# Antibody Fv variants against a Clostridium N-acetyltransferase

Target, an N-acetyltransferase from Clostridium (possibly a single domain): MIEVTTQRLKIVPLDIENYRLYIENSNEMEENLGLKITNKIWDENIKGAFQYRFKKVSENKERYLWETLWIVICKEENCEIASLMIKGYPNEMGEVIIGYGTNETFQNKGYMTEAVEGLIKWIFTNPKALSIVADTEKTNIASHRVLEKNGFIKYKESVKTSDEGEVEELVWWRLAR

Starting Fv, numbered sequentially along each chain: VH: QVQLQESGPGLVKPSETLSLTCTVSGFSMEKLALHWVRQAPGKGLEWLGVILGLVVRLYNTPFTSRLTISVDTSKNQFSLKLSSVTAADTAVYYCARQSNDGDVHWGQGTLVTVSS VL: EIVLTQSPDFQSVTPKEKVTITCRASQSVDKWLHWYQQKPDQSPKLLIKHATELISGIPSRFSGSGSGTDFTLTINSLEAEDAATYYCQQILEFSYTFGQGTKLEIK

All structures and binding outcomes described here were computed, and none was measured.

## CDR-H2, CDR-L3 and the target helix

Trial 1 made the substitution VH L52Y, and the predicted call was far better than the starting Fv. VH Leu52, in CDR-H2, had packed against target Thr125. The tyrosine kept that contact and also reached Lys121 and Phe124 on the same target helix, probably because its broad ring covered surface that leucine could not. Elsewhere, VH Tyr59 gained packing with target Met1 and VL Trp32 with target Lys128, while VH Arg57 lost contact with target Thr5. This variant became the template, the leading design on which further substitutions were made.

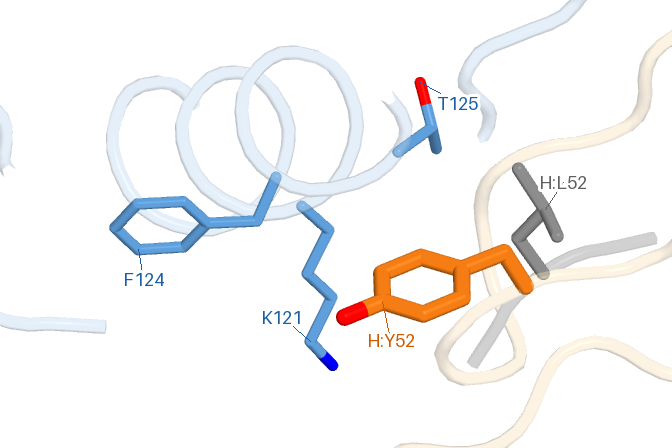
VH L52Y, with the old side chain in gray, the new one in orange, and target Lys121, Phe124 and Thr125 in blue. Only one of the repeated predictions is pictured each time, with dashes for its possible hydrogen bonds; the text goes by what most predictions agree on, which may be fewer bonds.

In trial 2, the VL Y96G variant was predicted to associate far less readily than the template. VL Tyr96, in CDR-L3, had only grazed target Thr125, yet with glycine the Fv could not be placed reliably. So light a contact did not explain the result; the ring may have supported the neighbouring loops.

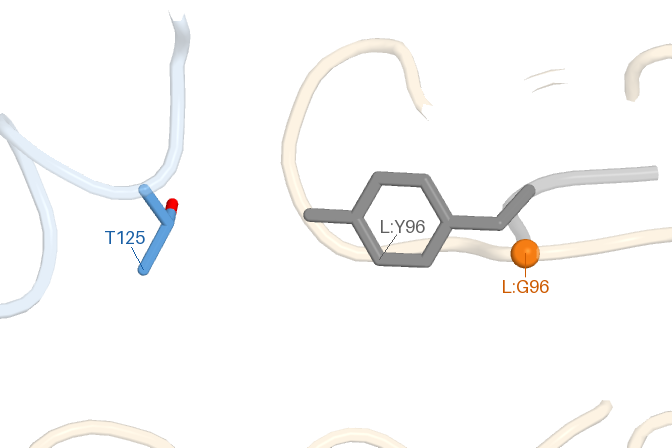
VL Y96G beside target Thr125.

Trial 3 combined VH Y52D, V56Y and L58N, and the model output was severely impaired binding. In the template, VH Tyr52 lay on the helix, VH Val56 nestled against target Val4, Lys121 and Trp122, and VH Leu58 met target Ile2. The variant added charge, bulk and polarity to these respective CDR-H2 sites and gave no dependable complex. The effects could not be separated, and the template was kept.

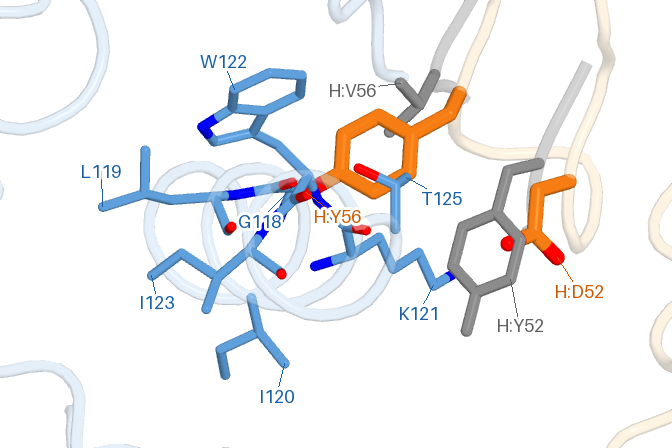
VH V56Y and Y52D laid onto the template's pose, with target residues Gly118 to Ile123 and Thr125.

## The target's N-terminal strand

For VH L58D, in trial 4, the predicted call was far worse. Aspartate still lay against target Ile2, as leucine had. VL Phe94 gained contact with target Thr125, while VH Tyr59 lost its packing with target Met1. The likely cost was a carboxylate partly stripped of water beside a hydrocarbon side chain: a contact can persist even when its chemistry is unsuitable.

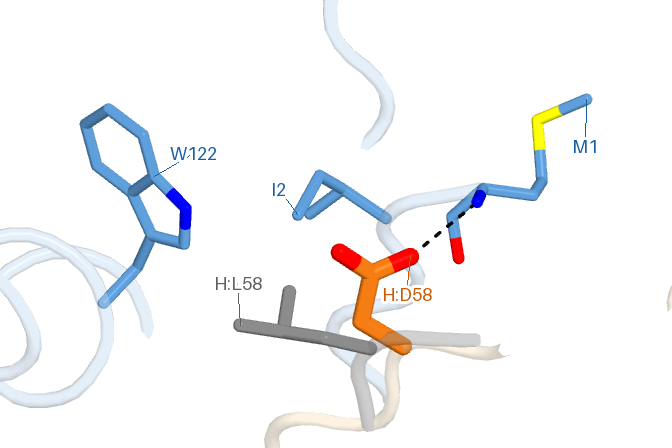
VH L58D with target Met1, Ile2 and Trp122.

Trial 5 introduced VH Y59D, and the variant was expected to associate much less readily than the template. VH Tyr59, in CDR-H2, had packed against target Met1 and shared a backbone hydrogen bond with it. Aspartate made no lasting target contact. Since its backbone could in principle form the same bond, the ring had probably helped hold that backbone in place.

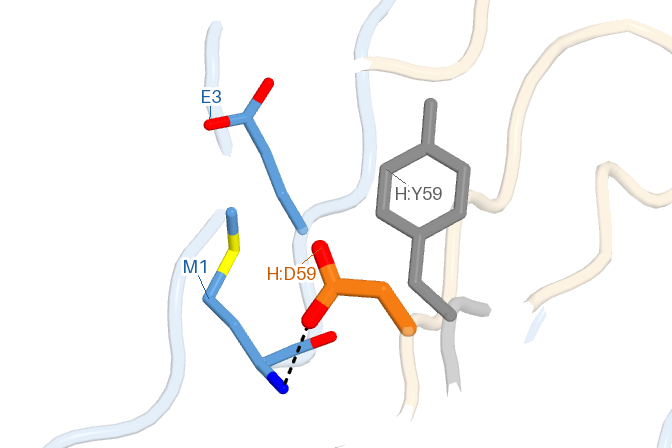
VH Y59D near target Met1 and Glu3.

Trial 6 tested VH V56Y alone, and the model returned greatly impaired binding. Valine had fitted between Val4 on the target strand and Lys121 and Trp122 on the target helix, whereas tyrosine left no credible bound arrangement. The space was probably too tight for a ring. Even without its companions from trial 3, this substitution was enough to disrupt the modelled complex.

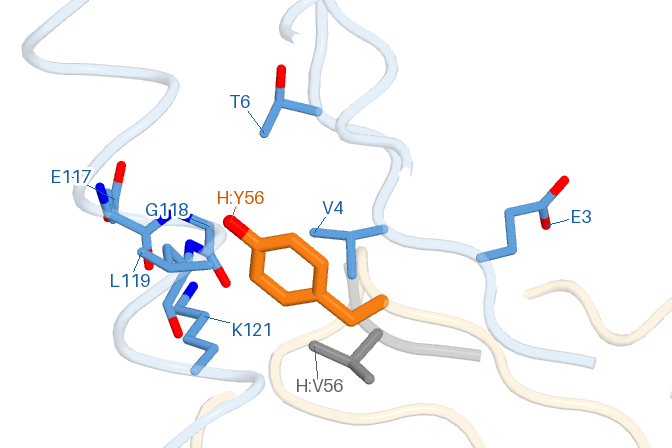
VH V56Y laid onto the template's pose, among target residues including Val4, Gly118 and Lys121.

## The loops around the helix and strand

Trial 7 brought together VH L32N, A33L and N100P, and the predicted call was better. In CDR-H1, VH residue 32 had no persistent target contact before or after, while VH Leu33 brushed target Thr125, which alanine had not. In CDR-H3, proline gave up the faint contact of VH Asn100 with target Arg177.

Elsewhere, VL Tyr96 gained a hydrogen bond to the backbone of target Thr125, and VL Leu92 lost its packing with target Lys128. The benefit may have come indirectly, through adjusted loop shapes, but no single substitution could be credited. All three were carried into the new template.

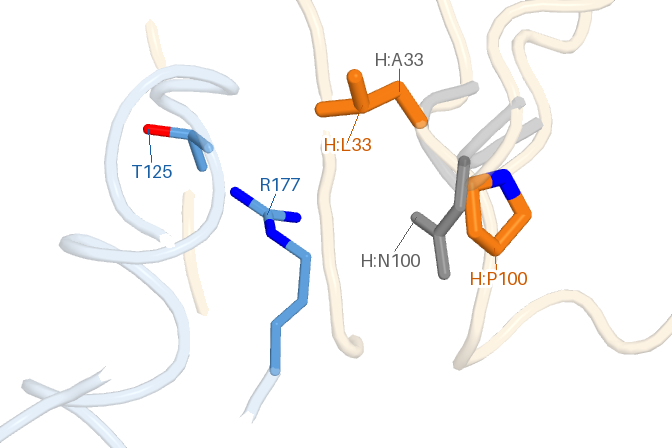
VH A33L and N100P with target Thr125 and Arg177.

In trial 8, the VH V56K variant was predicted to associate far less readily than this template. Valine's packing against target Val4, Lys121 and Trp122 gave way to an uncertain placement of the Fv. Lysine, like tyrosine, was probably too large for the site, and it would also have brought a positive charge near target Lys121.

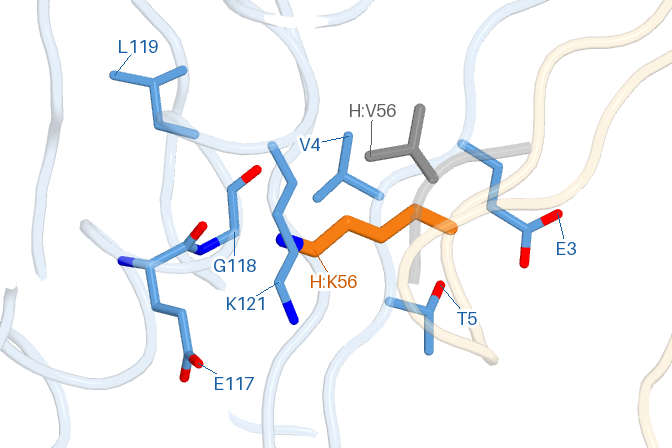
VH V56K laid onto the template's pose, with target residues including Val4, Glu117 and Lys121.

The model output for VL Y96S, in trial 9, was sharply impaired binding. The tyrosine had been hydrogen bonded to the backbone of target Thr125, and serine yielded no reliable complex. Serine has a hydroxyl too, but on a much shorter side chain. Together with the glycine result, this suggested that the ring's reach and bulk mattered.

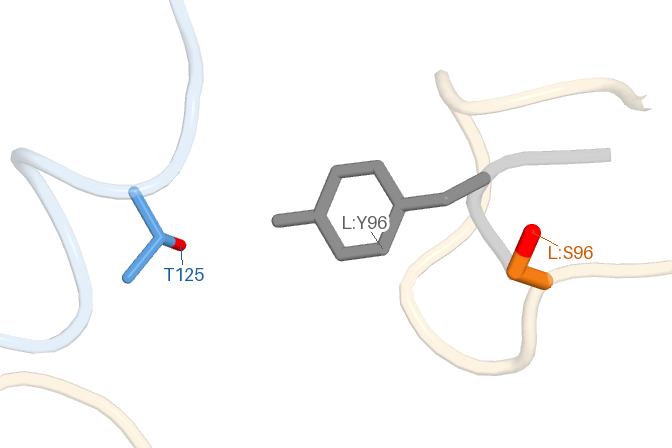
VL Y96S beside target Thr125.

Trial 10 joined VH L58N to VL L92K and F94L, and the computed call was far worse. VH Leu58 and VL Phe94 had both rested on target Ile2, and VL Leu92 on target Pro127. The variant had no well-defined position on the target. Poorer nonpolar cover for target Ile2 and a new positive charge in CDR-L3 near target Arg63 were both plausible causes, but neither was isolated.

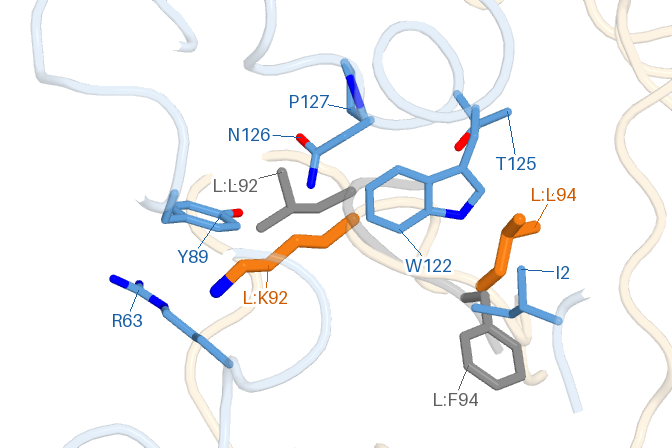
VL L92K and F94L with target residues including Ile2, Arg63 and Pro127.

## Around target Lys121

Trial 11 made VH G53K, and the modelled variant associated much less readily than the template. The backbone of VH Gly53, in CDR-H2, had formed a hydrogen bond with target Lys121. With lysine, no trustworthy complex emerged. The added side chain may have crowded the loop, disfavoured a conformation open to glycine, or repelled the target lysine.

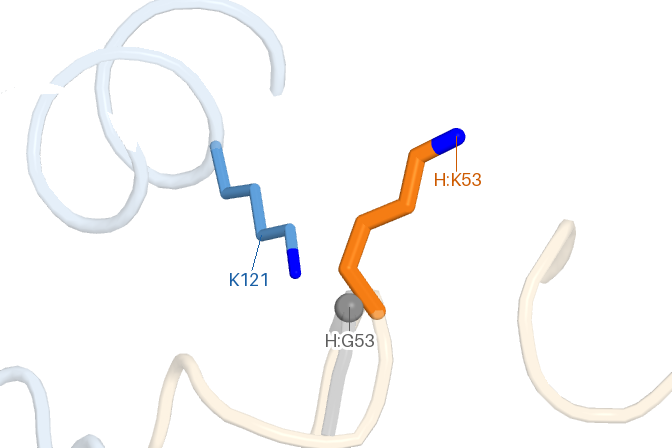
VH G53K beside target Lys121.

For VH Y52K, in trial 12, the model reported heavily impaired binding. Tyrosine had covered target Lys121, Phe124 and Thr125, whereas the lysine variant could not be positioned with confidence. Leucine had supported a complex and tyrosine had improved it, so the site appeared to prefer a broad, uncharged surface to a flexible, charged chain.

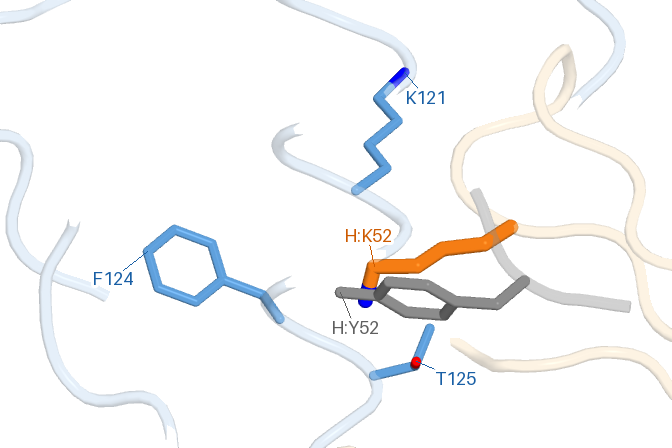
VH Y52K with target Lys121, Phe124 and Thr125.

Trial 13 combined VH Y52Q and G53D with VL L92E, and the predicted call was far worse. These substitutions replaced the ring on the helix, the glycine bonded to target Lys121 and the leucine against target Pro127, leaving the complex unresolved. Acidic residues might seem suited to the surroundings of target Lys121 and Lys128, but any attraction apparently failed to offset changes in packing or loop shape. The individual contributions remained unknown.

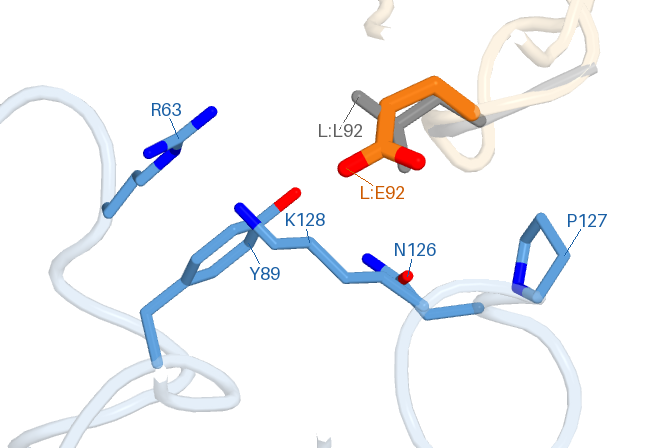
VL L92E laid onto the template's pose, with target residues including Arg63, Pro127 and Lys128.

## The strand edge and the loop after the helix

Trial 14 paired VH V56I with VL W32F and Y96W, and the variant was predicted to associate far less readily than the template. VH Val56 had occupied the site between strand and helix, VL Trp32 in CDR-L1 had lain against target Pro127 and Lys128, and VL Tyr96 had bonded to target Thr125. Although each substitution was conservative, no convincing complex resulted. Altered side-chain sizes or the missing hydroxyl could have been responsible.

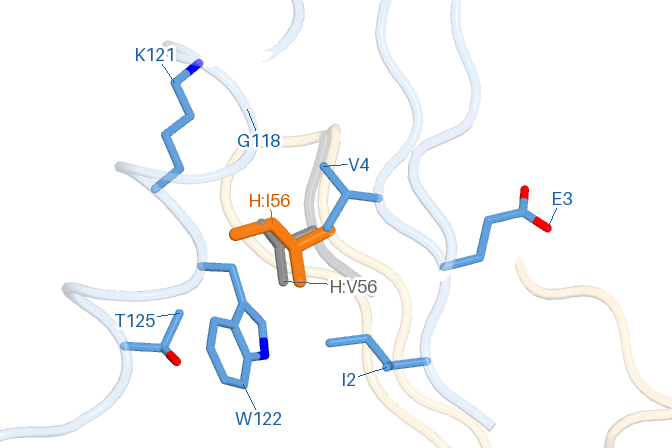
VH V56I among target residues including Val4, Lys121 and Trp122.

In trial 15, the model output for VH R57L was impaired binding. Leucine preserved the backbone hydrogen bond from this CDR-H2 position to target Glu3 but lost arginine's packing against it. VH Val55 replaced VH Val56 against target Val4, VL Leu92 regained target Lys128, and VL Tyr96 lost its bond to target Thr125. A long, positive side chain probably suited the glutamate better, though the wider shifts may also have contributed.

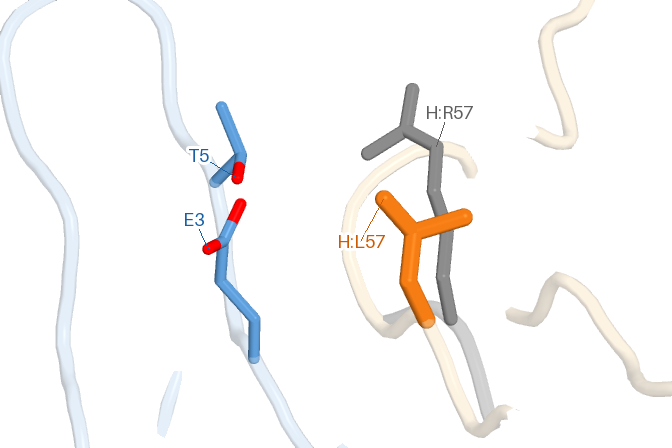
VH R57L with target Glu3 and Thr5.

## The interface as a whole

The best design was the template from trial 7, carrying VH L32N, A33L, L52Y and N100P. Its predicted binding was far better than that of the starting Fv.

Its sequence: VH: QVQLQESGPGLVKPSETLSLTCTVSGFSMEKNLLHWVRQAPGKGLEWLGVIYGLVVRLYNTPFTSRLTISVDTSKNQFSLKLSSVTAADTAVYYCARQSPDGDVHWGQGTLVTVSS VL: EIVLTQSPDFQSVTPKEKVTITCRASQSVDKWLHWYQQKPDQSPKLLIKHATELISGIPSRFSGSGSGTDFTLTINSLEAEDAATYYCQQILEFSYTFGQGTKLEIK

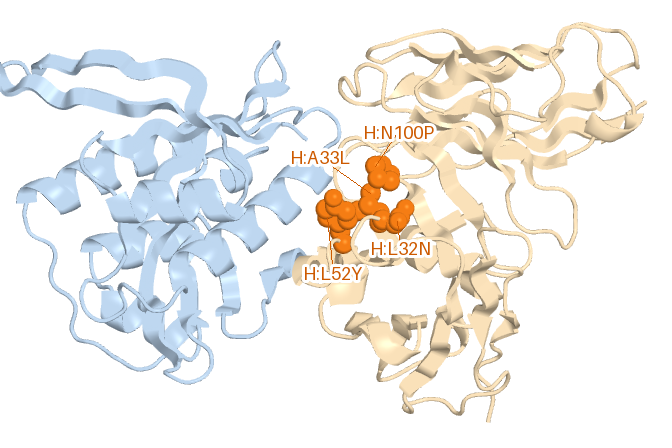
The whole final complex, with the target in pale blue, the Fv in pale orange, and side chains that differ from the start as orange spheres.

The predictions favored a CDR-H2 that engaged both strand and helix. The backbones of VH Val55, Arg57 and Tyr59 paired with target Thr5, Glu3 and Met1, respectively. The preferred VH residues were tyrosine at 52, glycine at 53, a compact valine at 56, arginine at 57, a nonpolar leucine at 58 and tyrosine at 59.

On the light chain, the favored design used VL Tyr96 to reach the backbone of target Thr125, VL Trp32 and Leu92 to cover target Pro127, and VL Phe94 to meet target Ile2. Modelled salt bridges joined VH Glu30, VL Asp30 and VL Glu93 to target Lys121, Lys128 and Arg63, respectively, although no trial tested them.

The predictions argued against lysine at VH 52 or 53, large side chains at VH 56, leucine at VH 57, aspartate at VH 58 or 59, and small residues at VL 96. They favored close, largely uncharged packing around the paired backbone, with added bulk where the helix offered surface to receive it.